Side-chain requirements for a minibinder against a Henriciella DUF1697 protein

The site considered here, on a DUF1697 domain-containing protein from Henriciella, posed a problem of mixed chemistry. Aromatic side chains on a helix and a proline in a loop offered nonpolar surface, but around them lay several carboxylates and an arginine. A binder therefore had to cover the nonpolar patches while accommodating charges of both signs. All structures and outcomes below are computational predictions, untested by experiment.

Target sequence: MRLNRWITFLRGVNVGSGKRLPMKALAAALEEAGYTNVATYIQSGNIVFDSEHDNYWDVSADLTDLLRENFDITPRSQVYAPQDLVRIITLNPYKDEGLEEPKSVHFFLLAEPAEEARLDDLQEIKAHNEAFELTDEAFYLLAPDGIGRSKLVEKLDRLLGVPMTGRNMRTIYKVAELAGLDVEAL

Starting binder, 64 residues: SYKAYKAIFESLAAGKTPTQEAVREVFRQFKERVKERGLDLDEGKQGFQFLLRPWKNKALAAAQ

Computed backbone of the complex, before any changes:
């Protein structure tokens, strides 16, 4: 039986007033369920593990069941193989800026292609020092002043019109490292 | 039901390279077919990423 490595980003966990998901408890529940080499990073729902599942759908379905049964929550998950994350990192047009300041570059990982994205509206609302790029799997944002006061980020969900979850480049690279990827080559 | 979504996707993606325009068109048609077959559209939309990624990975491997 062959093991495959999976990377998962949960949407909307451990934010605001919602039910807390203790990430150590999640790792233990995954190990109990037979997943191996389980690693998590910070509280935002970043998970790496090995599984016999050979497809994304079965991984996502198992995670949904496990989260419901053990934690009484059903956050959506975005599931990646290591080569998917390599592709997504490689297509980031703000690599140099992010290597200098990783918290200034944000990956908004898309749950589905943003086929009706209102890019002209995003271009009009962005700050003069912000830059962005949309692909079918991610929206990349350079935000030198951070995202907390960004008018673009405030409207991003509405103007892209698809579910997404955001991680800064520091988090993306840490998760890639946990997944065994050579981050210095990326 | 995963198999039903996969069958729809594979029929639409056959012979195509996953360029941004091809992905856009395949996704549009996929949503139409999911509705025509009486399948859950929200589940199909959420699961599309799980079909897209292997398609892109195959295309990337072929280009090496």
């Amino acid at each position: 039986m062959r093991l495959n490595r999976w990377i998962t980003f949960l949407r909307g966990v451990n934010v605001g007033s919602g039910k807390r998901l203790p990430m150590k408890a999640l790792a233990a529940a995954l190990e109990e369920a037979g997943y191996t080499n389980v690693a998590t990073y910070i509280q935002s729902g970043n998970i790496v593990f090995d599984s016999e599942h050979d497809n994304y759908w079965d991984v996502s379905a198992d995670l949904t069941d496990l989260l419901r049964e053990n934690f009484d929550i059903t956050p959506r998950s975005q599931v990646y193989a290591p080569q998917d994350l390599v592709r997504i990192i490689t297509l980031n047009p703000y690599k140099d800026e992010g290597l200098e300041e990783p918290k200034s570059v944000h990956f908004f990982l898309l749950a589905e292609p943003a086929e009706e994205a209102r890019l002209d509206d995003l271009q009009e609302i962005k700050a003069h020092n912000e830059a962005f790029e949309l692909t079918d799997e991610a929206f990349y944002l350079l935000a030198p002043d951070g995202i907390g006061r960004s008018k673009l980020v405030e409207k991003l969900d509405r103007l892209l019109g698809v579910p997404m979850t955001g991680r800064n480049m520091r988090t993306i690279y840490k998760v890639a490292e946990l997944a065994g990827l050579d981050v210095e080559a990326l | 039901s995963y198999k039903a979504y996969k069958a729809i996707f594979e029929s639409l993606a056959a012979g195509k390279t996953p360029t941004q325009e091809a992905v856009r068109e395949v996704f549009r048609q996929f949503k139409e077919r999911v509705k025509e077959r009486g399948l859950d559209l929200d589940e199909g939309k959420q699961g599309f990423q799980f079909l897209l990624r292997p398609w892109k990975n195959k295309a990337l491997a072929a280009a090496q």

In the starting model, the binder's second helix lay along the target's loop at Glu112, Pro113 and Glu115. Its third helix ran past the target's Tyr56 and Trp57 toward Asp84 and Arg87. Each trial was built on, and compared with, the best design so far, termed the reference.

(1) Consider first Arg53Ala/Pro54Gly, in the binder's third helix. The pair was predicted to leave binding about unchanged. Arg53 had hydrogen-bonded to the target's Tyr80 and Val79 backbone and formed a salt bridge with Glu137, whereas alanine retained only contact with Tyr56. Gly54 scarcely reached that ring, and the binder's Tyr5 lost the target's Trp57. Relief of repulsion between Arg53 and the target's Arg87 may have offset these losses. The starting design remained the reference.

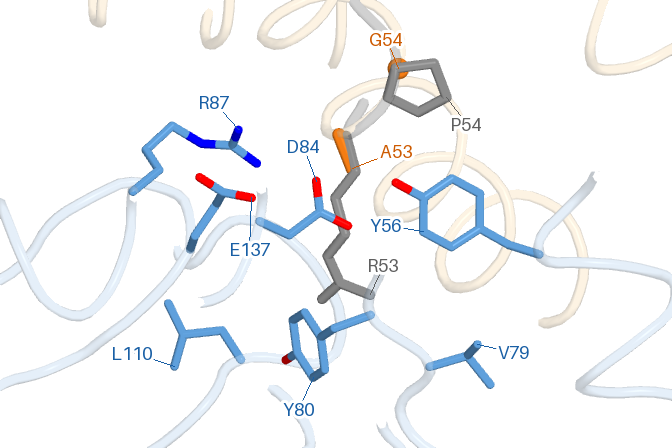
Arg53Ala/Pro54Gly near target Tyr56, Tyr80, Arg87 and Glu137, with old side chains gray, new ones orange and target residues blue. Only one of the repeated predictions is pictured each time, with dashes for its possible hydrogen bonds; the text follows the consensus of the predictions, so the two can differ.

(2) Bearing Phe27Leu, the binder was predicted to bind far less strongly. Phe27, in the second helix, had rested against the target's Glu112, Pro113 and Glu115, and the leucine variant could not be placed reliably. Aromatic rings stack well against proline, so a smaller aliphatic group may have been a poor substitute despite being hydrophobic.

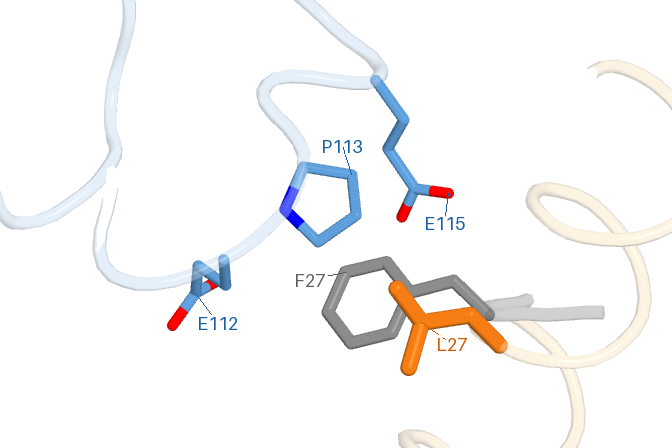
Phe27Leu, laid onto the earlier pose, with target Glu112, Pro113 and Glu115.

(3) In the modelled complex, the Phe27Thr/Gly47His variant bound far less favorably than the reference. No dependable binding arrangement emerged. Threonine removed the ring from the target's Pro113 loop, while histidine added bulk where Gly47 had only grazed the target's Trp57. Trial 2 suggested that losing the ring could suffice, leaving the effect of histidine unknown.

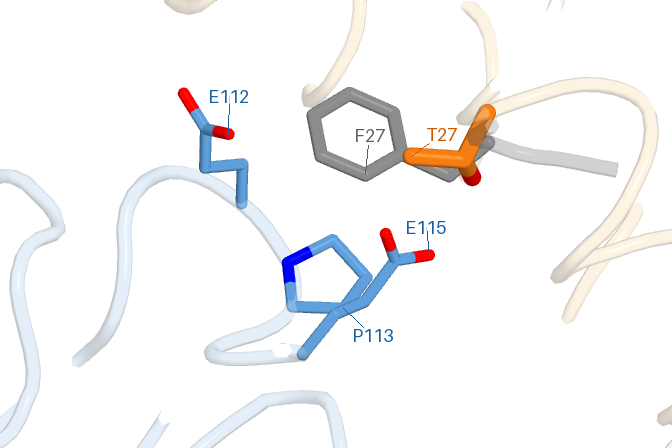
Phe27Thr beside target Glu112, Pro113 and Glu115.

(4) The next replacement was Gln46Gly, in the third helix. It was predicted to weaken binding. The glutamine's hydrogen bond to the target's Arg11 gave way to a marginal contact with Ala111, and the binder's Lys56 came close to the like charge of the target's Arg87. The lost bond and glycine's low helix propensity were both plausible causes.

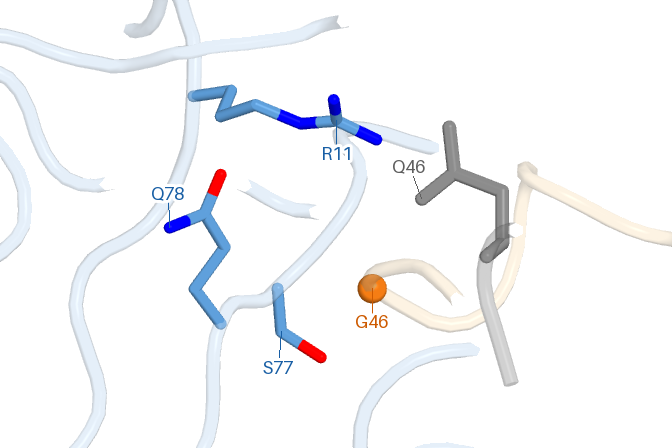
Gln46Gly, with the old binder laid onto the new pose, near target Arg11, Ser77 and Gln78.

(5) With Leu52Ile, the binder was expected to bind less strongly. This third-helix position was peripheral: leucine brushed the target's Glu137, and isoleucine brushed Asp136. The contacts did not explain the decline, although β-branched residues generally suit helices less well.

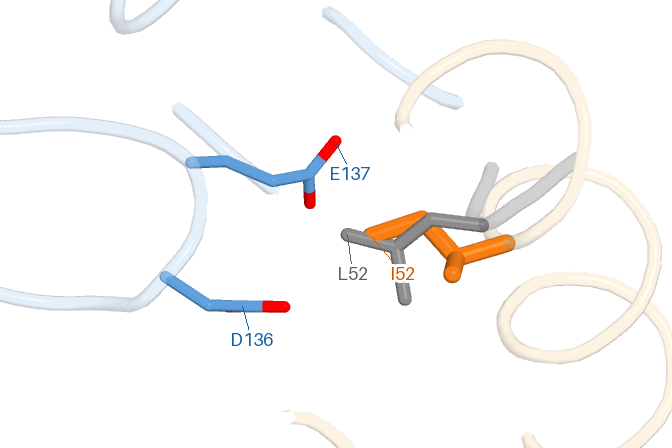
Leu52Ile beside target Asp136 and Glu137.

(6) In the computed complex, the Leu60Glu variant bound more favorably than the reference. Leu60, near the end of the third helix, had made no persistent contact with the target, whereas glutamate formed a salt bridge with the target's Arg87. The gain probably came from giving a counter-charge to an arginine otherwise flanked by the binder's Arg53 and Lys56. This variant became the reference.

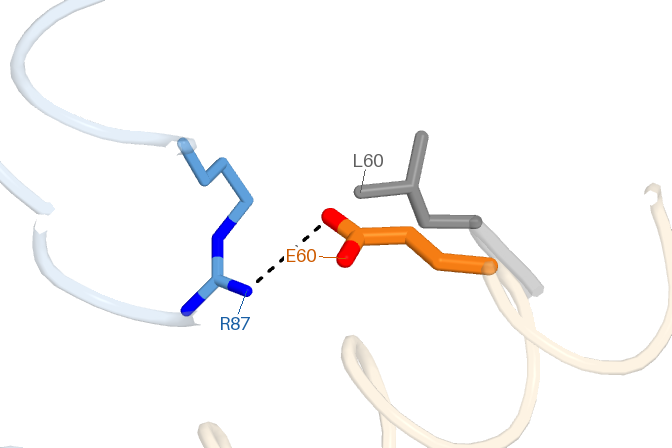
Leu60Glu with target Arg87.

(7) The following trial combined Gln20Asp/Asn57Glu. The pair was predicted to impair binding severely. In the reference, the binder's Asn57 hydrogen-bonded to the target's Tyr56, Asp84 and Arg87. Glutamate kept contact with Gln83 but lost those bonds and faced the negative charge of Asp84. In the second helix, Asp20 replaced a lightly engaged glutamine and approached the target's Asp136. Either repulsion could have contributed. An amide, which both donates and accepts hydrogen bonds, appeared well suited to lie between an acid and a base.

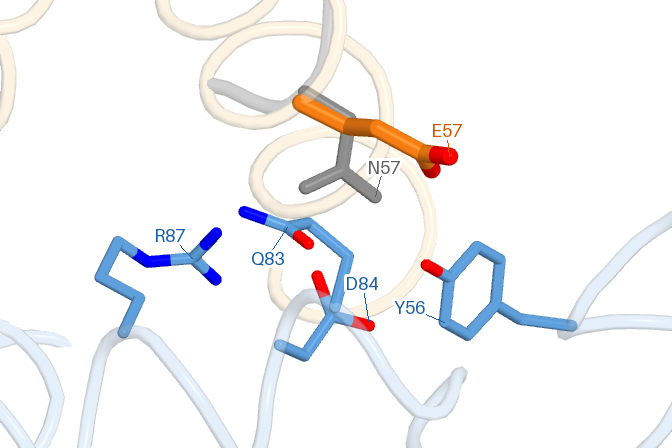
Asn57Glu among target Tyr56, Gln83, Asp84 and Arg87.

(8) Carrying Leu51Trp/Arg53Asn, the binder was predicted to bind less strongly. Trp51 lay against the target's Trp57, as leucine had. Asn53 hydrogen-bonded to the target's Asp84 but gave up Val79, Tyr80 and Glu137, the last of which paired with the binder's Lys56 instead. The binder's Phe50 also lost the target's Val79, and its Asn57 lost the bond to Tyr56. Because Arg53 had been removed without net cost in trial 1, the bulky tryptophan may have disturbed the helix's seating, but neither replacement was tested alone.

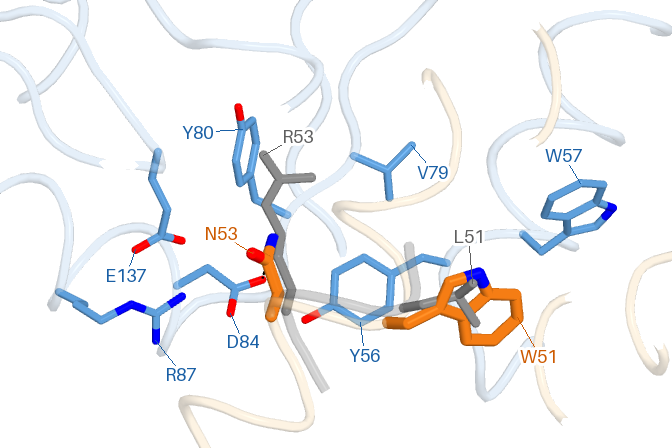
Leu51Trp/Arg53Asn near target Tyr56, Trp57, Tyr80, Asp84 and Glu137.

(9) In the model, the Arg28Gln variant bound about as favorably as the reference. Both side chains, on the second helix, made only glancing contact with the target's Glu115, so the positive charge seemed to contribute little. The replacement was not carried forward.

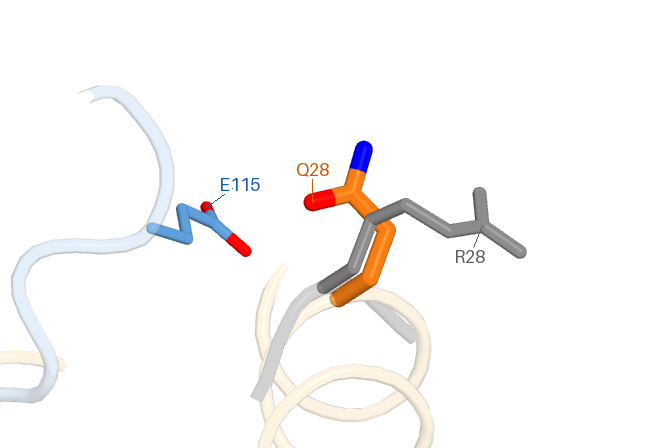
Arg28Gln beside target Glu115.

(10) Consider next Phe27Ile/Phe50Ile. This pair was predicted to hurt binding greatly. The variant had no well-defined position on the target. It lacked both the ring against the target's Pro113 loop and that of Phe50, which had nestled among the target's Tyr56, Trp57, Ser60 and Val79. Isoleucine probably covered such broad surfaces poorly, but given the sensitivity of position 27, the cost at position 50 could not be judged.

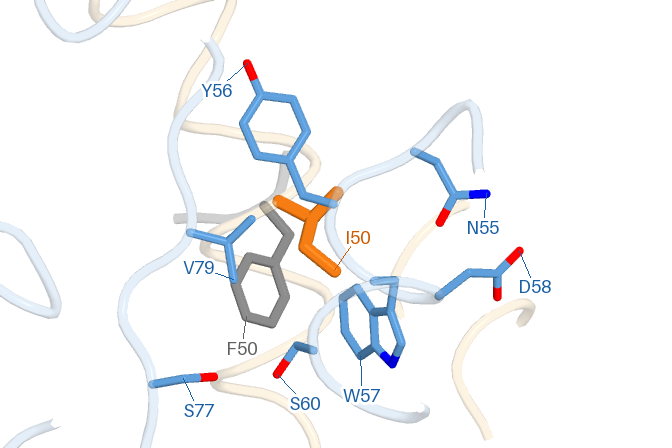
Phe50Ile, laid onto the earlier pose, among target Tyr56, Trp57, Ser60 and Val79.

(11) Bearing Phe27Tyr/Lys56Thr, the binder had far weaker predicted binding. Tyrosine preserved the contacts with the target's loop and added a hydrogen bond to Glu112. Thr56, in the third helix, still touched the target's Arg87, but lost lysine's salt bridge with Asp136 and its contact with Glu137. That loss was the more visible explanation, although a penalty from the tyrosine hydroxyl could not be excluded.

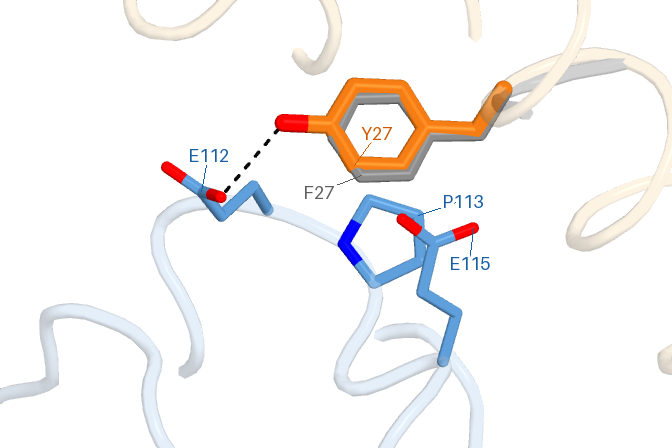
Phe27Tyr with target Glu112, Pro113 and Glu115.

(12) When modelled with the target, the Phe27Gln variant bound far less favorably than the reference. Its placement was uncertain, as with leucine. Although the target's Glu112 and Glu115 might have accepted hydrogen bonds from an amide, the result suggested that this loop called chiefly for a flat, nonpolar face.

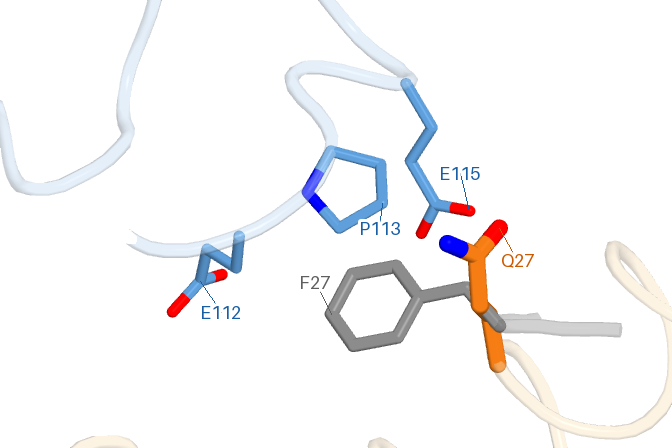
Phe27Gln, laid onto the earlier pose, with target Glu112, Pro113 and Glu115.

(13) Another trial introduced Gln20Phe/Arg28Met into the second helix. The pair was predicted to reduce binding sharply. Gln20 had only skirted the target's Leu134, Thr135 and Asp136, and Arg28 its Glu115, yet the variant found no reliable arrangement. Those slight contacts did not account for the result. Since Arg28 had proved replaceable by glutamine, the cause may have been the bulk of Phe20 or the added hydrophobicity beside acidic residues.

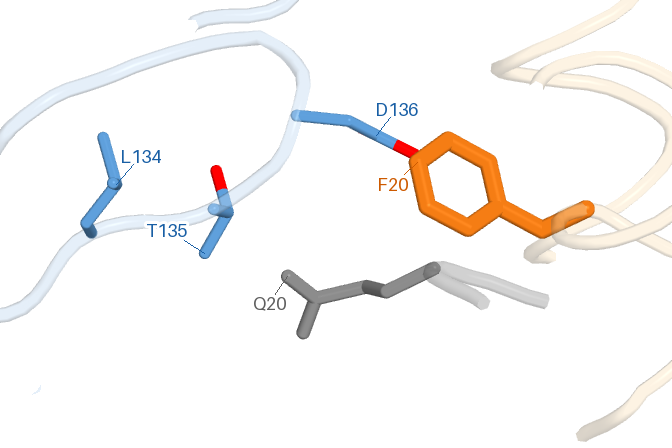
Gln20Phe, laid onto the earlier pose, near target Leu134, Thr135 and Asp136.

(14) With Gly47Ala/Gln49Met, the binder was predicted to bind more strongly. Both third-helix positions had previously made only faint contact. Ala47 now pressed against the target's Trp57, and Met49 against Ala111, Glu112 and Pro113. The binder's Gln46 gained a hydrogen bond to the target's Ser60, while its Tyr5, Phe27 and Asn57 lost their respective contacts with the target's Trp57, Glu112 and Tyr56. Better nonpolar packing and a steadier helix may have outweighed these losses, though the credit could not be divided between the replacements. This variant, retaining Glu60, became the reference.

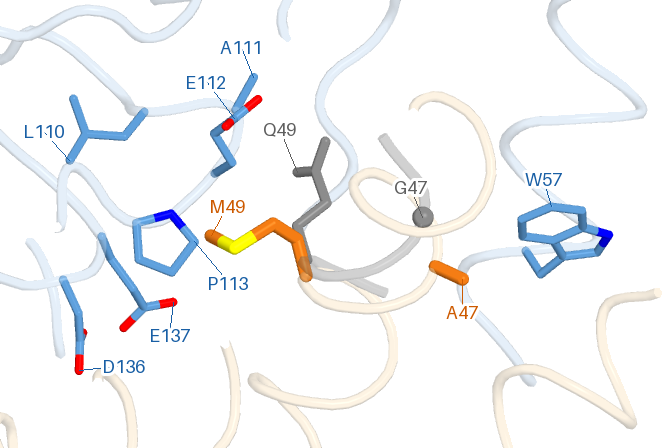
Gly47Ala/Gln49Met with target Trp57, Ala111, Glu112 and Pro113.

(15) In the predicted complex, the Val23Lys/Lys56Glu variant bound far less favorably than the reference. Lys23, in the second helix, formed a salt bridge with the target's Asp136, which valine had simply rested against. Glu56, however, lost lysine's contacts with Asp136 and Glu137 and hardly reached Arg87. The bond from the binder's Gln46 to the target's Ser60 also disappeared. Together with trial 11, this suggested that the acidic loop favored a cation at binder position 56, although neither trial isolated that position.

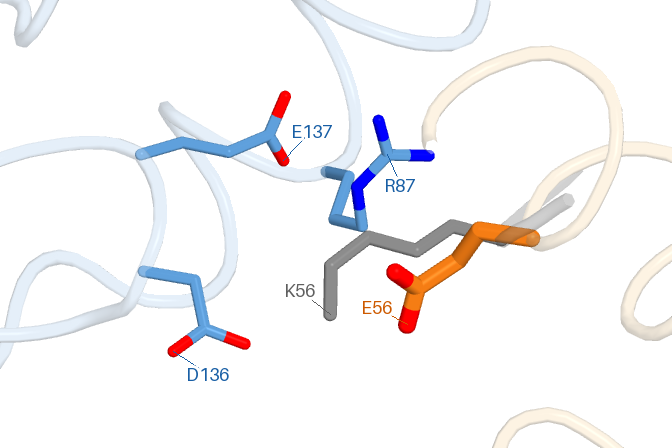
Lys56Glu near target Arg87, Asp136 and Glu137.

(16) Consider Gln20Glu. It was predicted to make little difference to binding and was not retained. Glutamine had lightly contacted the target's Leu134 and Asp136, and glutamate sat near the like charge of Asp136 without evident cost. This tolerance pointed toward Asn57Glu as the main liability in trial 7, with the caveat that the shorter aspartate might behave differently.

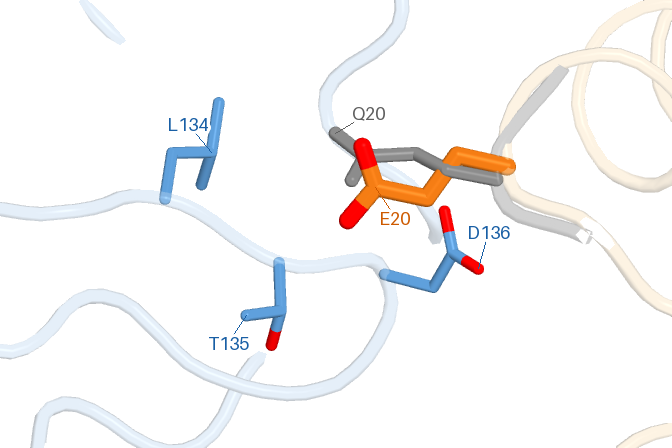
Gln20Glu near target Leu134, Thr135 and Asp136.

The best design overall was that of trial 14, which differed from the start by Gly47Ala/Gln49Met/Leu60Glu. Its predicted binding was far better than that of the starting binder, and its interface was modelled with confidence.

Final sequence: SYKAYKAIFESLAAGKTPTQEAVREVFRQFKERVKERGLDLDEGKQAFMFLLRPWKNKAEAAAQ

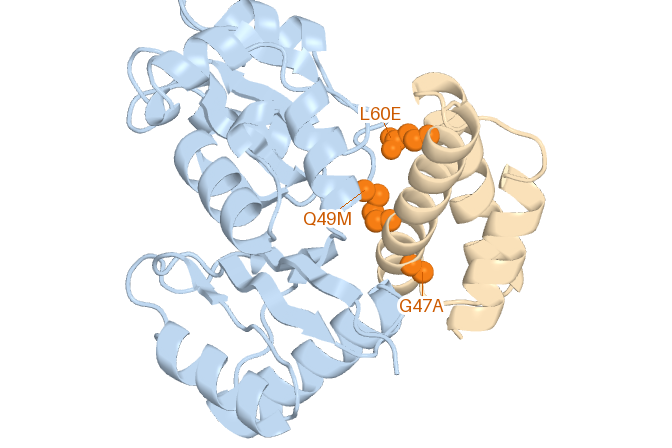
The whole final complex, with the target pale blue, the binder pale orange and side chains that differ from the start shown as orange spheres.

Taken together, the predictions favored a nonpolar center bordered by matched polar groups. The clearest preference was for phenylalanine at binder position 27, against the target's Pro113 loop. The binder's small Ala47 against the target's Trp57 and its flexible Met49 against Ala111 to Pro113 were favored as a pair. The binder's Phe50 occupied the patch around the target's Tyr56 and Trp57, though it was never varied alone.

Around this center, the predictions favored an acid at binder position 60 for the target's Arg87 and glutamine over glycine at position 46. On evidence from paired replacements, they also favored lysine at position 56 for the target's Asp136 and a neutral amide at position 57 between its Asp84 and Arg87. The binder's Arg53 appeared less essential than its contacts implied, and positions 20 and 28 each tolerated another polar residue. The changes to avoid, on these predictions, were loss of the ring at position 27, isoleucine at 52 and, less certainly, acids at 56 or 57 and bulky aromatics at 20 or 51.